The target was a DinB family protein from Deinococcus.

Target sequence: MFMSAATLVYSQSPIPEIALCMDTLFGPPPATLQLLLDDPAEHDFPCAERLLSGLTPQQAVTVPPGLSHSIAAILAHMHANVAFNLGLIGSADPLSFQPPENPWPSVSAEEWPHLAQAFLADLARLGQVGQDAQELARTLYPATADEPGWTVGYKLAASVAKHNAYHFGQIALIRQLIGA

Starting nanobody, numbered sequentially along the chain: QVQLVESGGGSVQAGGSLRLSCAASGSTDYIYAMGWFRQAPGKEREGVAALTVGSGSTYYANSVKGRFTVSLDNAKNTVYLQMNSLKPEDTALYYCAARFWDSGGAFFAYGYNYWGQGTQVTVSA

Predicted structure:
């Protein structure tokens, strides 16, 4: 987490207690955020659609020897995060919008094509939010004396783009392992 | 699926020390971070300290920095809160909490999926 210099906190004041809040964290500009979420020019690695293409349902749900998760389980985990963030930024009360309790939903072979489609669709919806500089600058979580504020743009960069990149690397590696 | 059990609470005079423990069981492999929260009578629950399991990064409320230390024993799935130089203002019910997601600031309570029942800490003047 990148933090601005912490401001002073006054616990005792001759006027009603004044607490200095920490800074608000901002994300990158829209073009950079779009690239980080999903890069259609495929700099350095495949875009999401190509990375998920060409997998049979059975390939997707098979846990390779020695590993803990199938490609489908990893994608379901990523999708739970994407869907949560999409709902969160559209929520009237982000402070009460709870993350999913099951970080690793089960996925059957029959469910794989729908999961892959749903992930790509929701990622594209986040990409559309990523084009709106005013929305990206909107405060999602207000700053407090102890915690920096988060904008929508910061949340998407820190919680979605970074998280997806990590797991896309895992998916790409599993594809090589299984010859897909 | 995660159960959290706090222990180590009690009464101590100002300036004293206590160590709280939080034993985690169940689906603990998926825990991203552990946090300590507290609630004093008539006050809202507040974050105290938190630790990211993988990186070991720690976070502290300004009111406890330099006095409290959070640590993890991975082998025991147990998080500790070492509380030194205790003040009467530290009197509260202390909760351990676990989160599976990096879904907000370290002390954003709604980001924590599982909670213990709490352990009482009382600091006498």
């Amino acid at each position: 987490m990148f933090m601005s210099a912490a401001t002073l906190v006054y616990s005792q004041s001759p006027i009603p207690e004044i607490a200095l809040c920490m800074d608000t964290l901002f994300g990158p500009p829209p073009a950079t955020l779009q690239l980080l979420l999903d890069d259609p020019a495929e700099h350095d690695f495949p875009c999401a659609e190509r990375l998920l293409s060409g997998l049979t349902p059975q390939q997707a749900v098979t846990v390779p020897p020695g590993l803990s998760h199938s490609i489908a389980a990893i994608l379901a985990h990523m999708h739970a995060n994407v869907a949560f963030n999409l709902g969160l930024i559209g929520s009237a009360d982000p402070l009460s919008f709870q993350p999913p309790e099951n970080p690793w939903p089960s996925v059957s072979a029959e469910e794989w094509p729908h999961l892959a489609q749903a992930f790509l669709a929701d990622l594209a919806r986040l990409g559309q939010v990523g084009q709106d500089a005013q929305e990206l600058a909107r405060t999602l979580y207000p700053a407090t004396a102890d915690e920096p504020g988060w904008t929508v743009g910061y949340k998407l960069a820190a919680s979605v783009a970074k998280h997806n990149a990590y797991h896309f690397g895992q998916i790409a590696l599993i594809r090589q392992l299984i010859g897909a | 699926q995660v159960q959290l059990v706090e222990s180590g609470g009690g009464s101590v005079q100002a300036g004293g020390s206590l160590r709280l423990s939080c034993a985690a069981s169940g689906s603990t492999d998926y825990i991203y971070a552990m946090g300590w929260f507290r609630q004093a009578p008539g006050k809202e629950r507040e974050g105290v300290a938190a630790l990211t399991v993988g990186s070991g990064s720690t976070y502290y409320a300004n009111s406890v920095k330099g006095r409290f230390t959070v640590s993890l024993d991975n082998a025991k799935n147990t998080v500790y809160l070492q509380m030194n130089s205790l003040k009467p203002e530290d009197t509260a019910l202390y909760y351990c909490a676990a989160r599976f997601w990096d879904s907000g600031g370290a002390f954003f309570a709604y980001g924590y999926n599982y909670w213990g029942q709490g352990t009482q800490v009382t600091v006498s003047a």

All structures and outcomes described here were computed, not measured.

## Design 1: Two CDR3 phenylalanines

With binder Phe107 to Tyr and Phe108 to Tyr introduced, predicted affinity fell sharply. Phe107 had lain against target Glu147, hydrogen-bonding to it through the backbone, and Phe108 against target Leu95 and Tyr141. The variant could not be placed reliably, so neither added hydroxyl could be singled out.

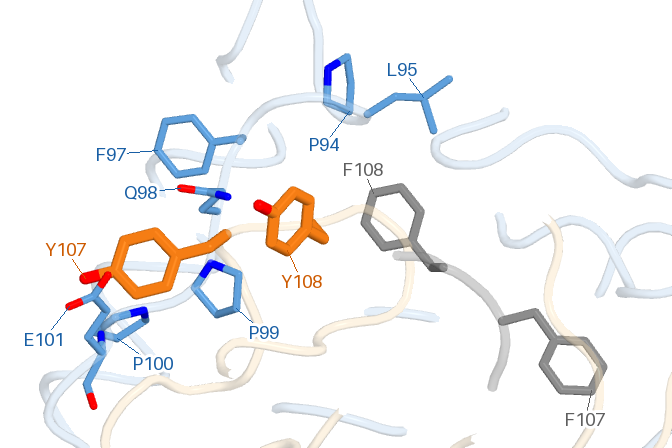
Phe107 to Tyr and Phe108 to Tyr, overlaid on the earlier pose near target Leu95 and Phe97, with old side chains gray, new ones orange and target residues blue. These views use one predicted model apiece and draw its polar contacts as dashes; the description keeps to bonds found in a majority of the models.

## Design 2: Position 30

Binder Tyr30 to Phe lowered predicted binding. Both rings rested on target Pro103 and Trp104, so the contacts did not explain why this CDR1 position preferred the hydroxyl.

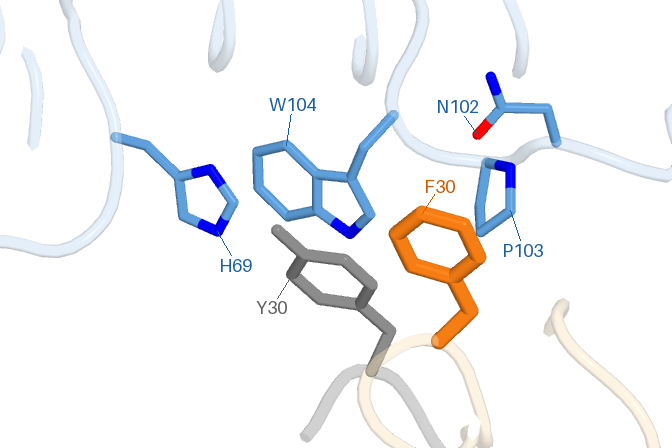
Tyr30 to Phe beside target Pro103 and Trp104.

## Design 3: Positions 111 and 113

Binder Gly111 to Ser with Asn113 to Tyr was computed to be affinity-reducing. Position 111 lost its faint contact with target Pro99, while position 113 exchanged a hydrogen bond to the target Pro100 backbone for packing against target Glu101, possibly a poor trade.

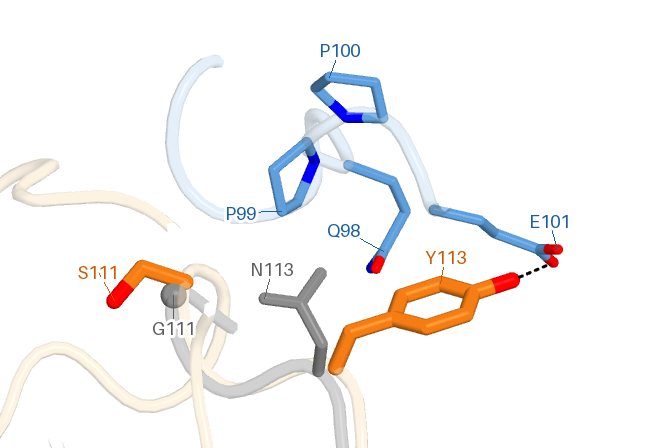
Gly111 to Ser and Asn113 to Tyr along target Gln98 through Glu101.

## Design 4: Positions 105 and 110

The binder carrying Gly105 to Asp and Tyr110 to Leu showed greatly diminished predicted binding. Gly105 had grazed target Glu147 and Trp150, and Tyr110 had covered target Leu95 and Ser96. No dependable pose emerged, leaving repulsion between the aspartate and Glu147 a conjecture.

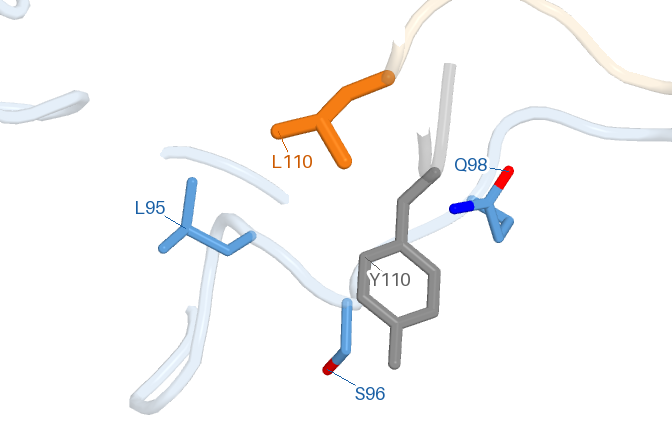
Tyr110 to Leu near target Leu95 and Ser96.

## Design 5: Positions 101 and 110

Binder Trp101 to Glu with Tyr110 to Gln amounted to a large predicted loss. Trp101 had nestled among the target's helical His77, Ala80 and Asn81 and loop residues Pro99, Pro100 and Pro103, also hydrogen-bonding to the Pro100 backbone. A small, charged side chain probably could not replace that broad indole surface, although the Tyr110 ring was removed too and the variant's placement was uncertain.

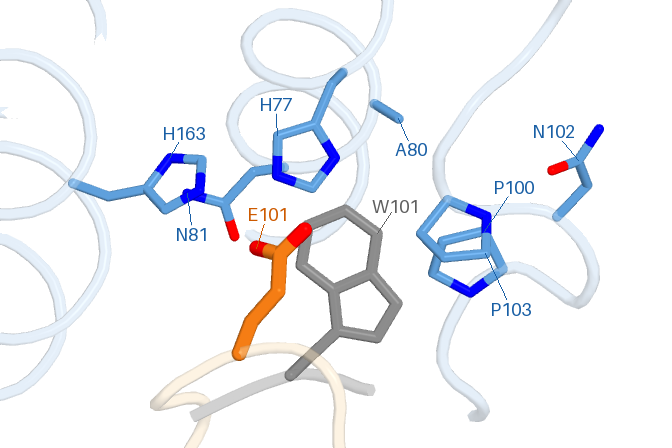
Trp101 to Glu among target His77, Asn81 and Pro100.

## Design 6: Positions 30 and 102

The variant with binder Tyr30 to Leu and Asp102 to Tyr was predicted to bind about as strongly as the incumbent, still the starting nanobody. Leucine retained the contacts with target Pro103 and Trp104. Tyr102 kept the backbone hydrogen bond to target Ser159, packed against target Trp150 and Ala158, and bonded to target Tyr154. The extra contacts brought no net benefit, and the pair was dropped.

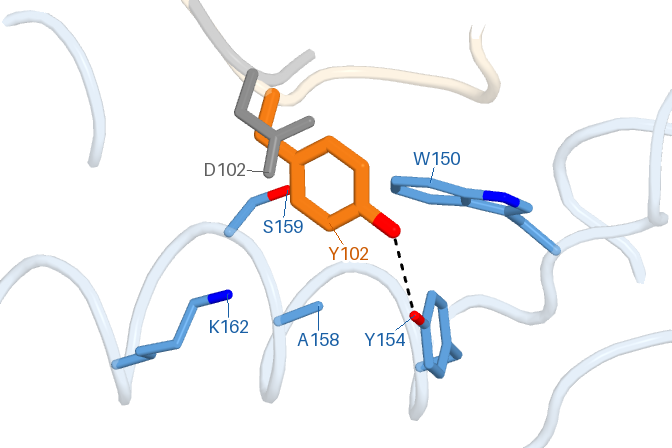
Asp102 to Tyr near target Trp150, Tyr154 and Ala158.

## Design 7: Position 110

With binder Tyr110 to Gly introduced, predicted affinity rose, and this design became the incumbent. Ring packing against target Leu95 and Ser96 gave way to a backbone hydrogen bond to target Gln98. Removing the side chain may have let the main chain settle closer to this target loop.

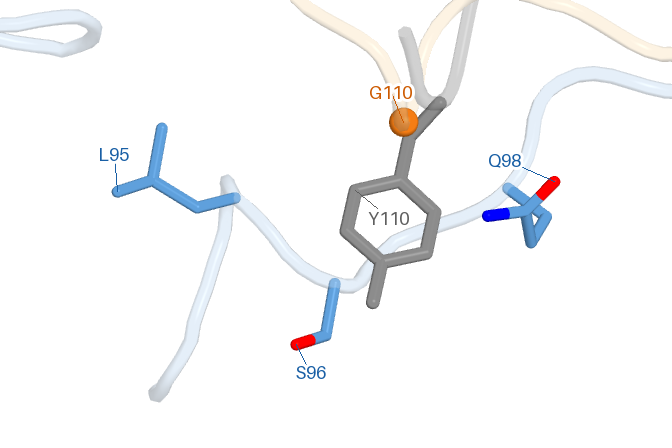
Tyr110 to Gly beside target Leu95, Ser96 and Gln98.

## Design 8: Positions 104 and 110

Predicted binding went down steeply with binder Gly104 to Ala and Gly110 to Arg. Alanine met target Tyr141, and position 110 bonded to target Ser96 instead of Gln98. Elsewhere, binder Phe108 left target Tyr141, and framework Asn62 of the binder lost its bond to the target Ala145 backbone, suggesting that the added bulk shifted the fit.

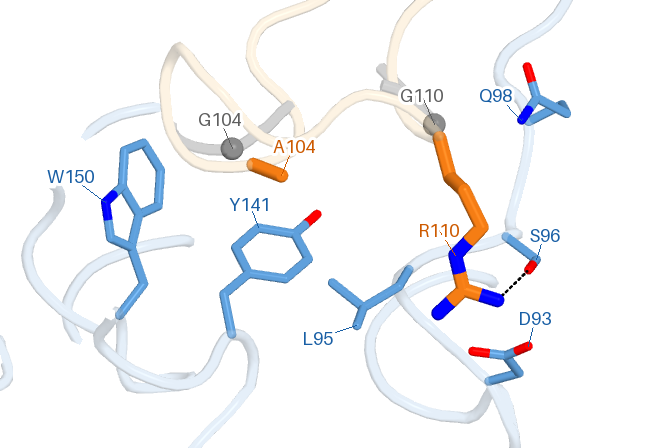
Gly104 to Ala and Gly110 to Arg with target Ser96 and Tyr141.

## Design 9: Position 105

Binder Gly105 to Phe was modelled as strongly affinity-reducing. Where glycine had only brushed target Glu147 and Trp150, the ring packed against both and against target Tyr141. These contacts did not account for the loss; accommodating the ring may have strained CDR3.

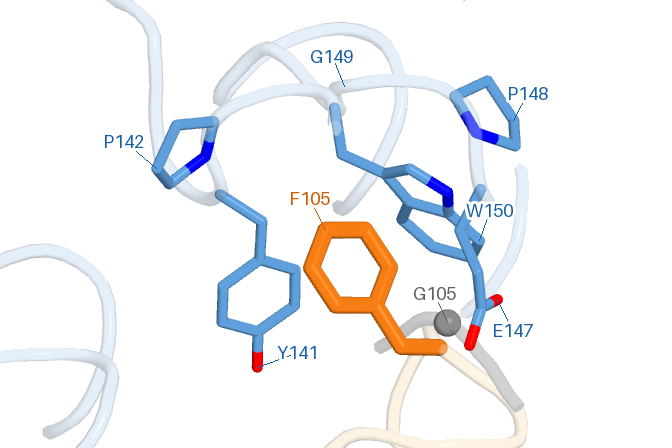
Gly105 to Phe beside target Tyr141, Glu147 and Trp150.

## Design 10: Positions 101 and 107

The binder carrying Trp101 to Gln and Phe107 to Tyr had severely diminished predicted binding. Trp101 had bridged the target's helix and proline-rich loop, while Phe107 had rested on target Asp146 and Glu147. No credible complex resulted, as in both earlier pairs that altered either residue.

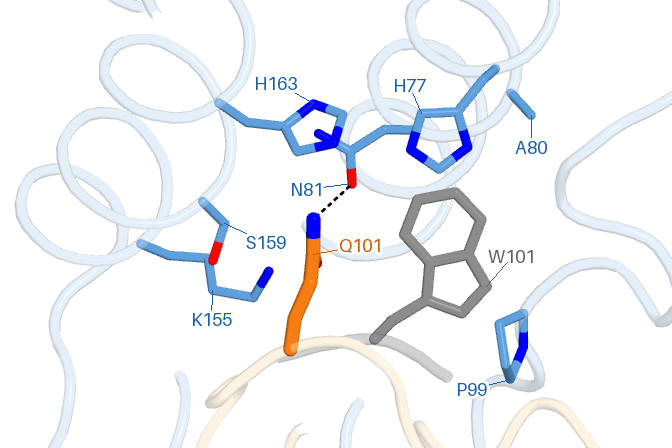
Trp101 to Gln near target His77, Ala80 and Asn81.

## Design 11: Position 113

Binder Asn113 to His was a loss for predicted binding. Histidine preserved the hydrogen bond to the target Pro99 backbone and added packing against target Pro99 and Glu101. No lost contact explained the result, though the compact amide may have fitted better than a ring.

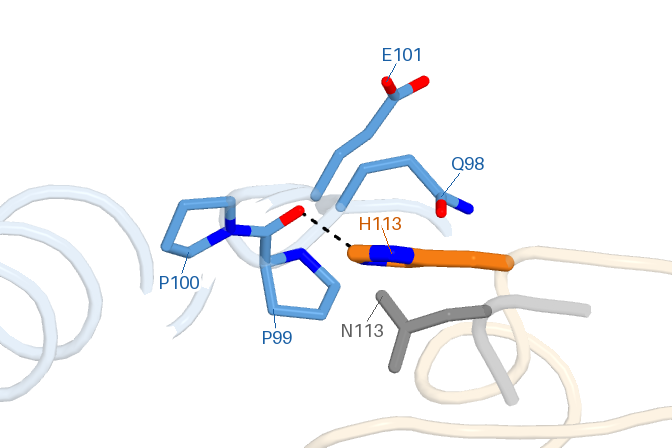
Asn113 to His beside target Pro99 and Glu101.

## Design 12: Positions 103 and 105

The variant with binder Ser103 to Gly and Gly105 to Pro was predicted to bind far more strongly, and both replacements joined Gly110 in the incumbent. Position 103 left target Phe84 and switched its backbone hydrogen bond from target Tyr141 to Lys155, while binder Asp102 lost its backbone bond to target Ser159.

Pro105 packed against target Tyr141, Glu147 and Trp150, just as phenylalanine had. Its compact ring may have done so while holding CDR3 in a suitable turn, helped by the flexibility of Gly103, but neither replacement was tested alone.

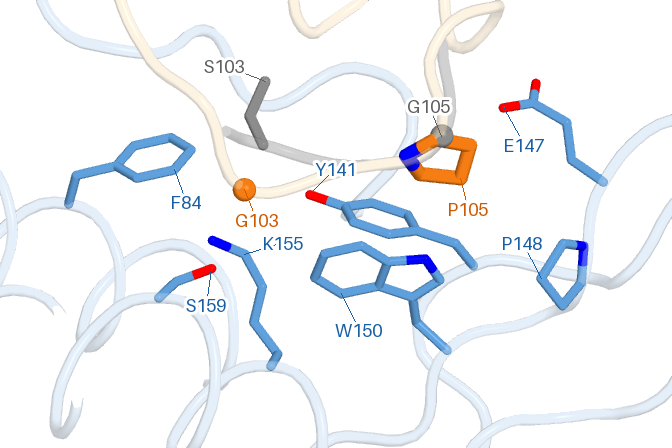
Ser103 to Gly and Gly105 to Pro with target Tyr141, Trp150 and Lys155.

## Design 13: Positions 100 and 106

With binder Phe100 to Trp and Ala106 to Leu introduced, predicted affinity fell markedly. Leu106 kept the backbone bond to target Glu147. Trp100 left target Glu101 to pack against and bond to target Pro100, while binder Trp101 lost those same interactions and its contact with target Ala80. The new indole appeared to displace its neighbor.

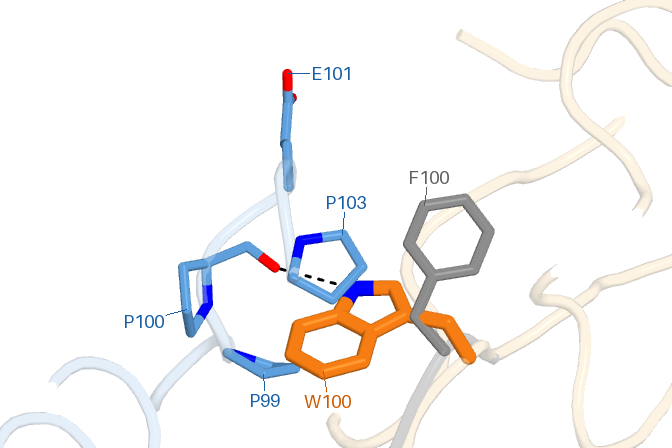
Phe100 to Trp beside target Pro100 and Pro103.

## Design 14: Positions 103 and 113

Computed binding dropped far below the incumbent's with binder Gly103 to Trp and Asn113 to Tyr. Tryptophan added packing against target Phe84, Phe97, Gln98 and Pro99. Tyrosine lay along target Pro99 through Glu101 but forfeited asparagine's hydrogen bonds to that backbone, which may have contributed to the loss.

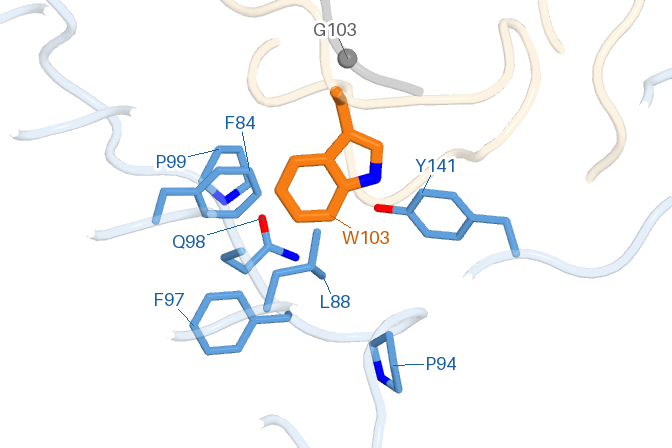
Gly103 to Trp among target Phe84, Phe97 and Pro99.

## Design 15: Positions 108 and 110

Binder Phe108 to Ile with Gly110 to Pro was computed to be roughly affinity-neutral and was not retained. Isoleucine kept contact with target Tyr141 but lost Leu95. Proline covered target Leu95 and Ser96, where glycine had made little contact, perhaps compensating.

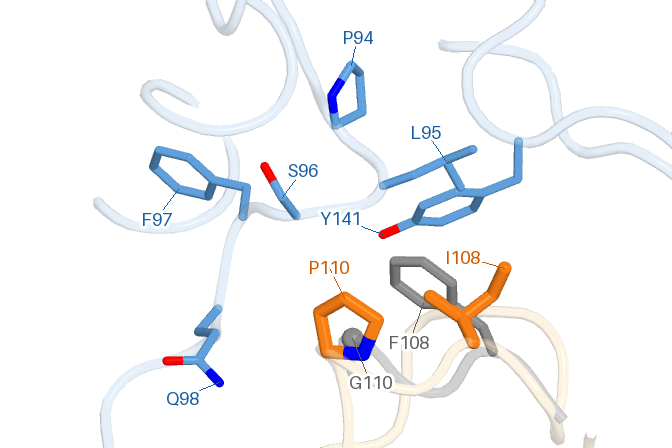
Phe108 to Ile and Gly110 to Pro with target Leu95, Ser96 and Tyr141.

## Design 16: Position 103

The binder carrying Gly103 to Tyr showed diminished predicted binding. Tyrosine kept the backbone bond to target Lys155, reached target Phe84, Pro99 and Tyr141, and bonded to the target Pro94 backbone. However, binder Asn113 lost its bonds to target Pro99 and Pro100, suggesting that filling one space disturbed another.

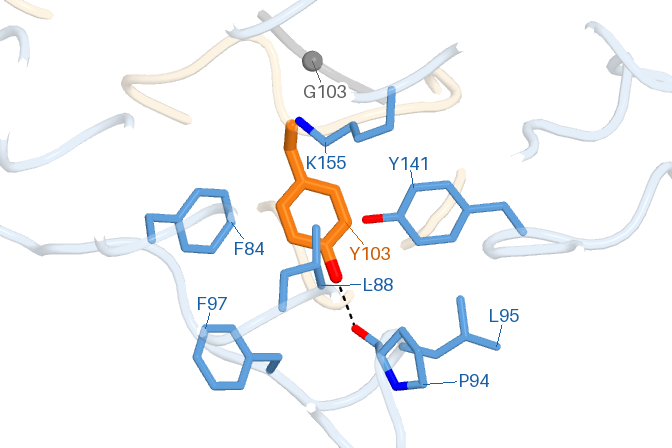
Gly103 to Tyr among target Phe84, Pro94 and Tyr141.

## Design 17: Positions 104 and 111

Binder Gly104 to Tyr with Gly111 to Val amounted to a predicted loss. Position 104, previously in marginal contact, now packed against target Phe84, Tyr141 and Lys155, while position 111 still only skimmed target Pro99. New hydrogen bonds formed elsewhere, but binder Pro105 left target Glu147 and binder Asn113 again lost its bonds, possibly outweighing the gains.

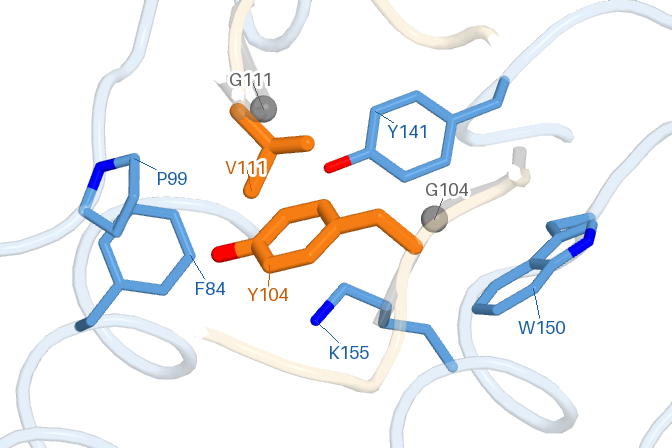
Gly104 to Tyr and Gly111 to Val with target Phe84, Pro99 and Tyr141.

## Design 18: Positions 106 and 108

The variant with binder Ala106 to Leu and Phe108 to Val was predicted to bind more strongly and became the incumbent. Leu106 retained the backbone bond to target Glu147, and Val108 still touched target Leu95 and Tyr141. The backbones of binder Gly110 and Tyr112 gained bonds to target Leu95 and Gln98 respectively, although binder Asn113 lost its bond to target Pro100. The smaller valine may have allowed a closer approach, but its effect was not isolated.

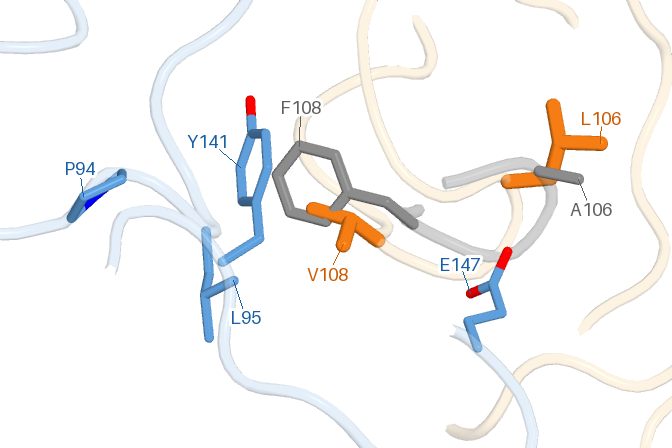
Ala106 to Leu and Phe108 to Val with target Leu95, Tyr141 and Glu147.

## The resulting binder

Design 18 was the best overall, with far stronger predicted binding than the start. It carried Ser103 to Gly, Gly105 to Pro, Ala106 to Leu, Phe108 to Val and Tyr110 to Gly.

Final sequence: QVQLVESGGGSVQAGGSLRLSCAASGSTDYIYAMGWFRQAPGKEREGVAALTVGSGSTYYANSVKGRFTVSLDNAKNTVYLQMNSLKPEDTALYYCAARFWDGGPLFVAGGYNYWGQGTQVTVSA

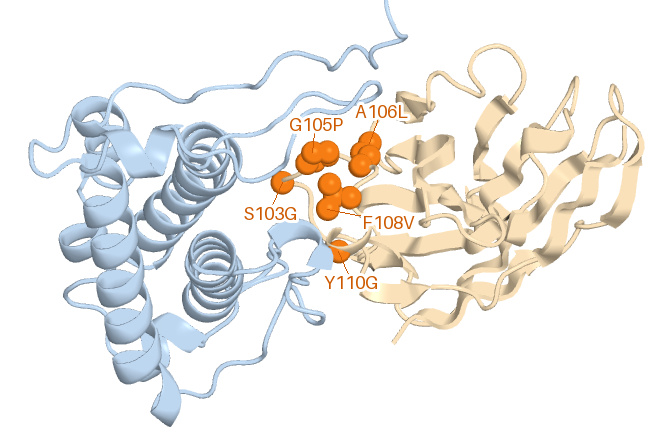
The final complex, with the target pale blue, the binder pale orange and the replaced side chains as orange spheres.

The predictions favored keeping the binder's aromatic contacts: Trp101 between the target's helix and proline-rich loop, Tyr30 and Phe100 around target Pro103, and Phe107 against target Asp146 and Glu147. The amides of binder Asn62 and Asn113 supplied hydrogen bonds to the target backbone.

Elsewhere in CDR3, they favored glycine at 103, 104 and 110, proline at 105, and leucine at 106 paired with valine at 108, with the main chain bonding to target Lys155, Glu147, Leu95 and Gln98. They disfavored aromatic replacements at binder positions 103, 105 and 113 and, on the evidence of paired changes only, enlarging 100 or 104 or replacing Trp101. Extra packing from bulky side chains repeatedly failed to improve predicted binding.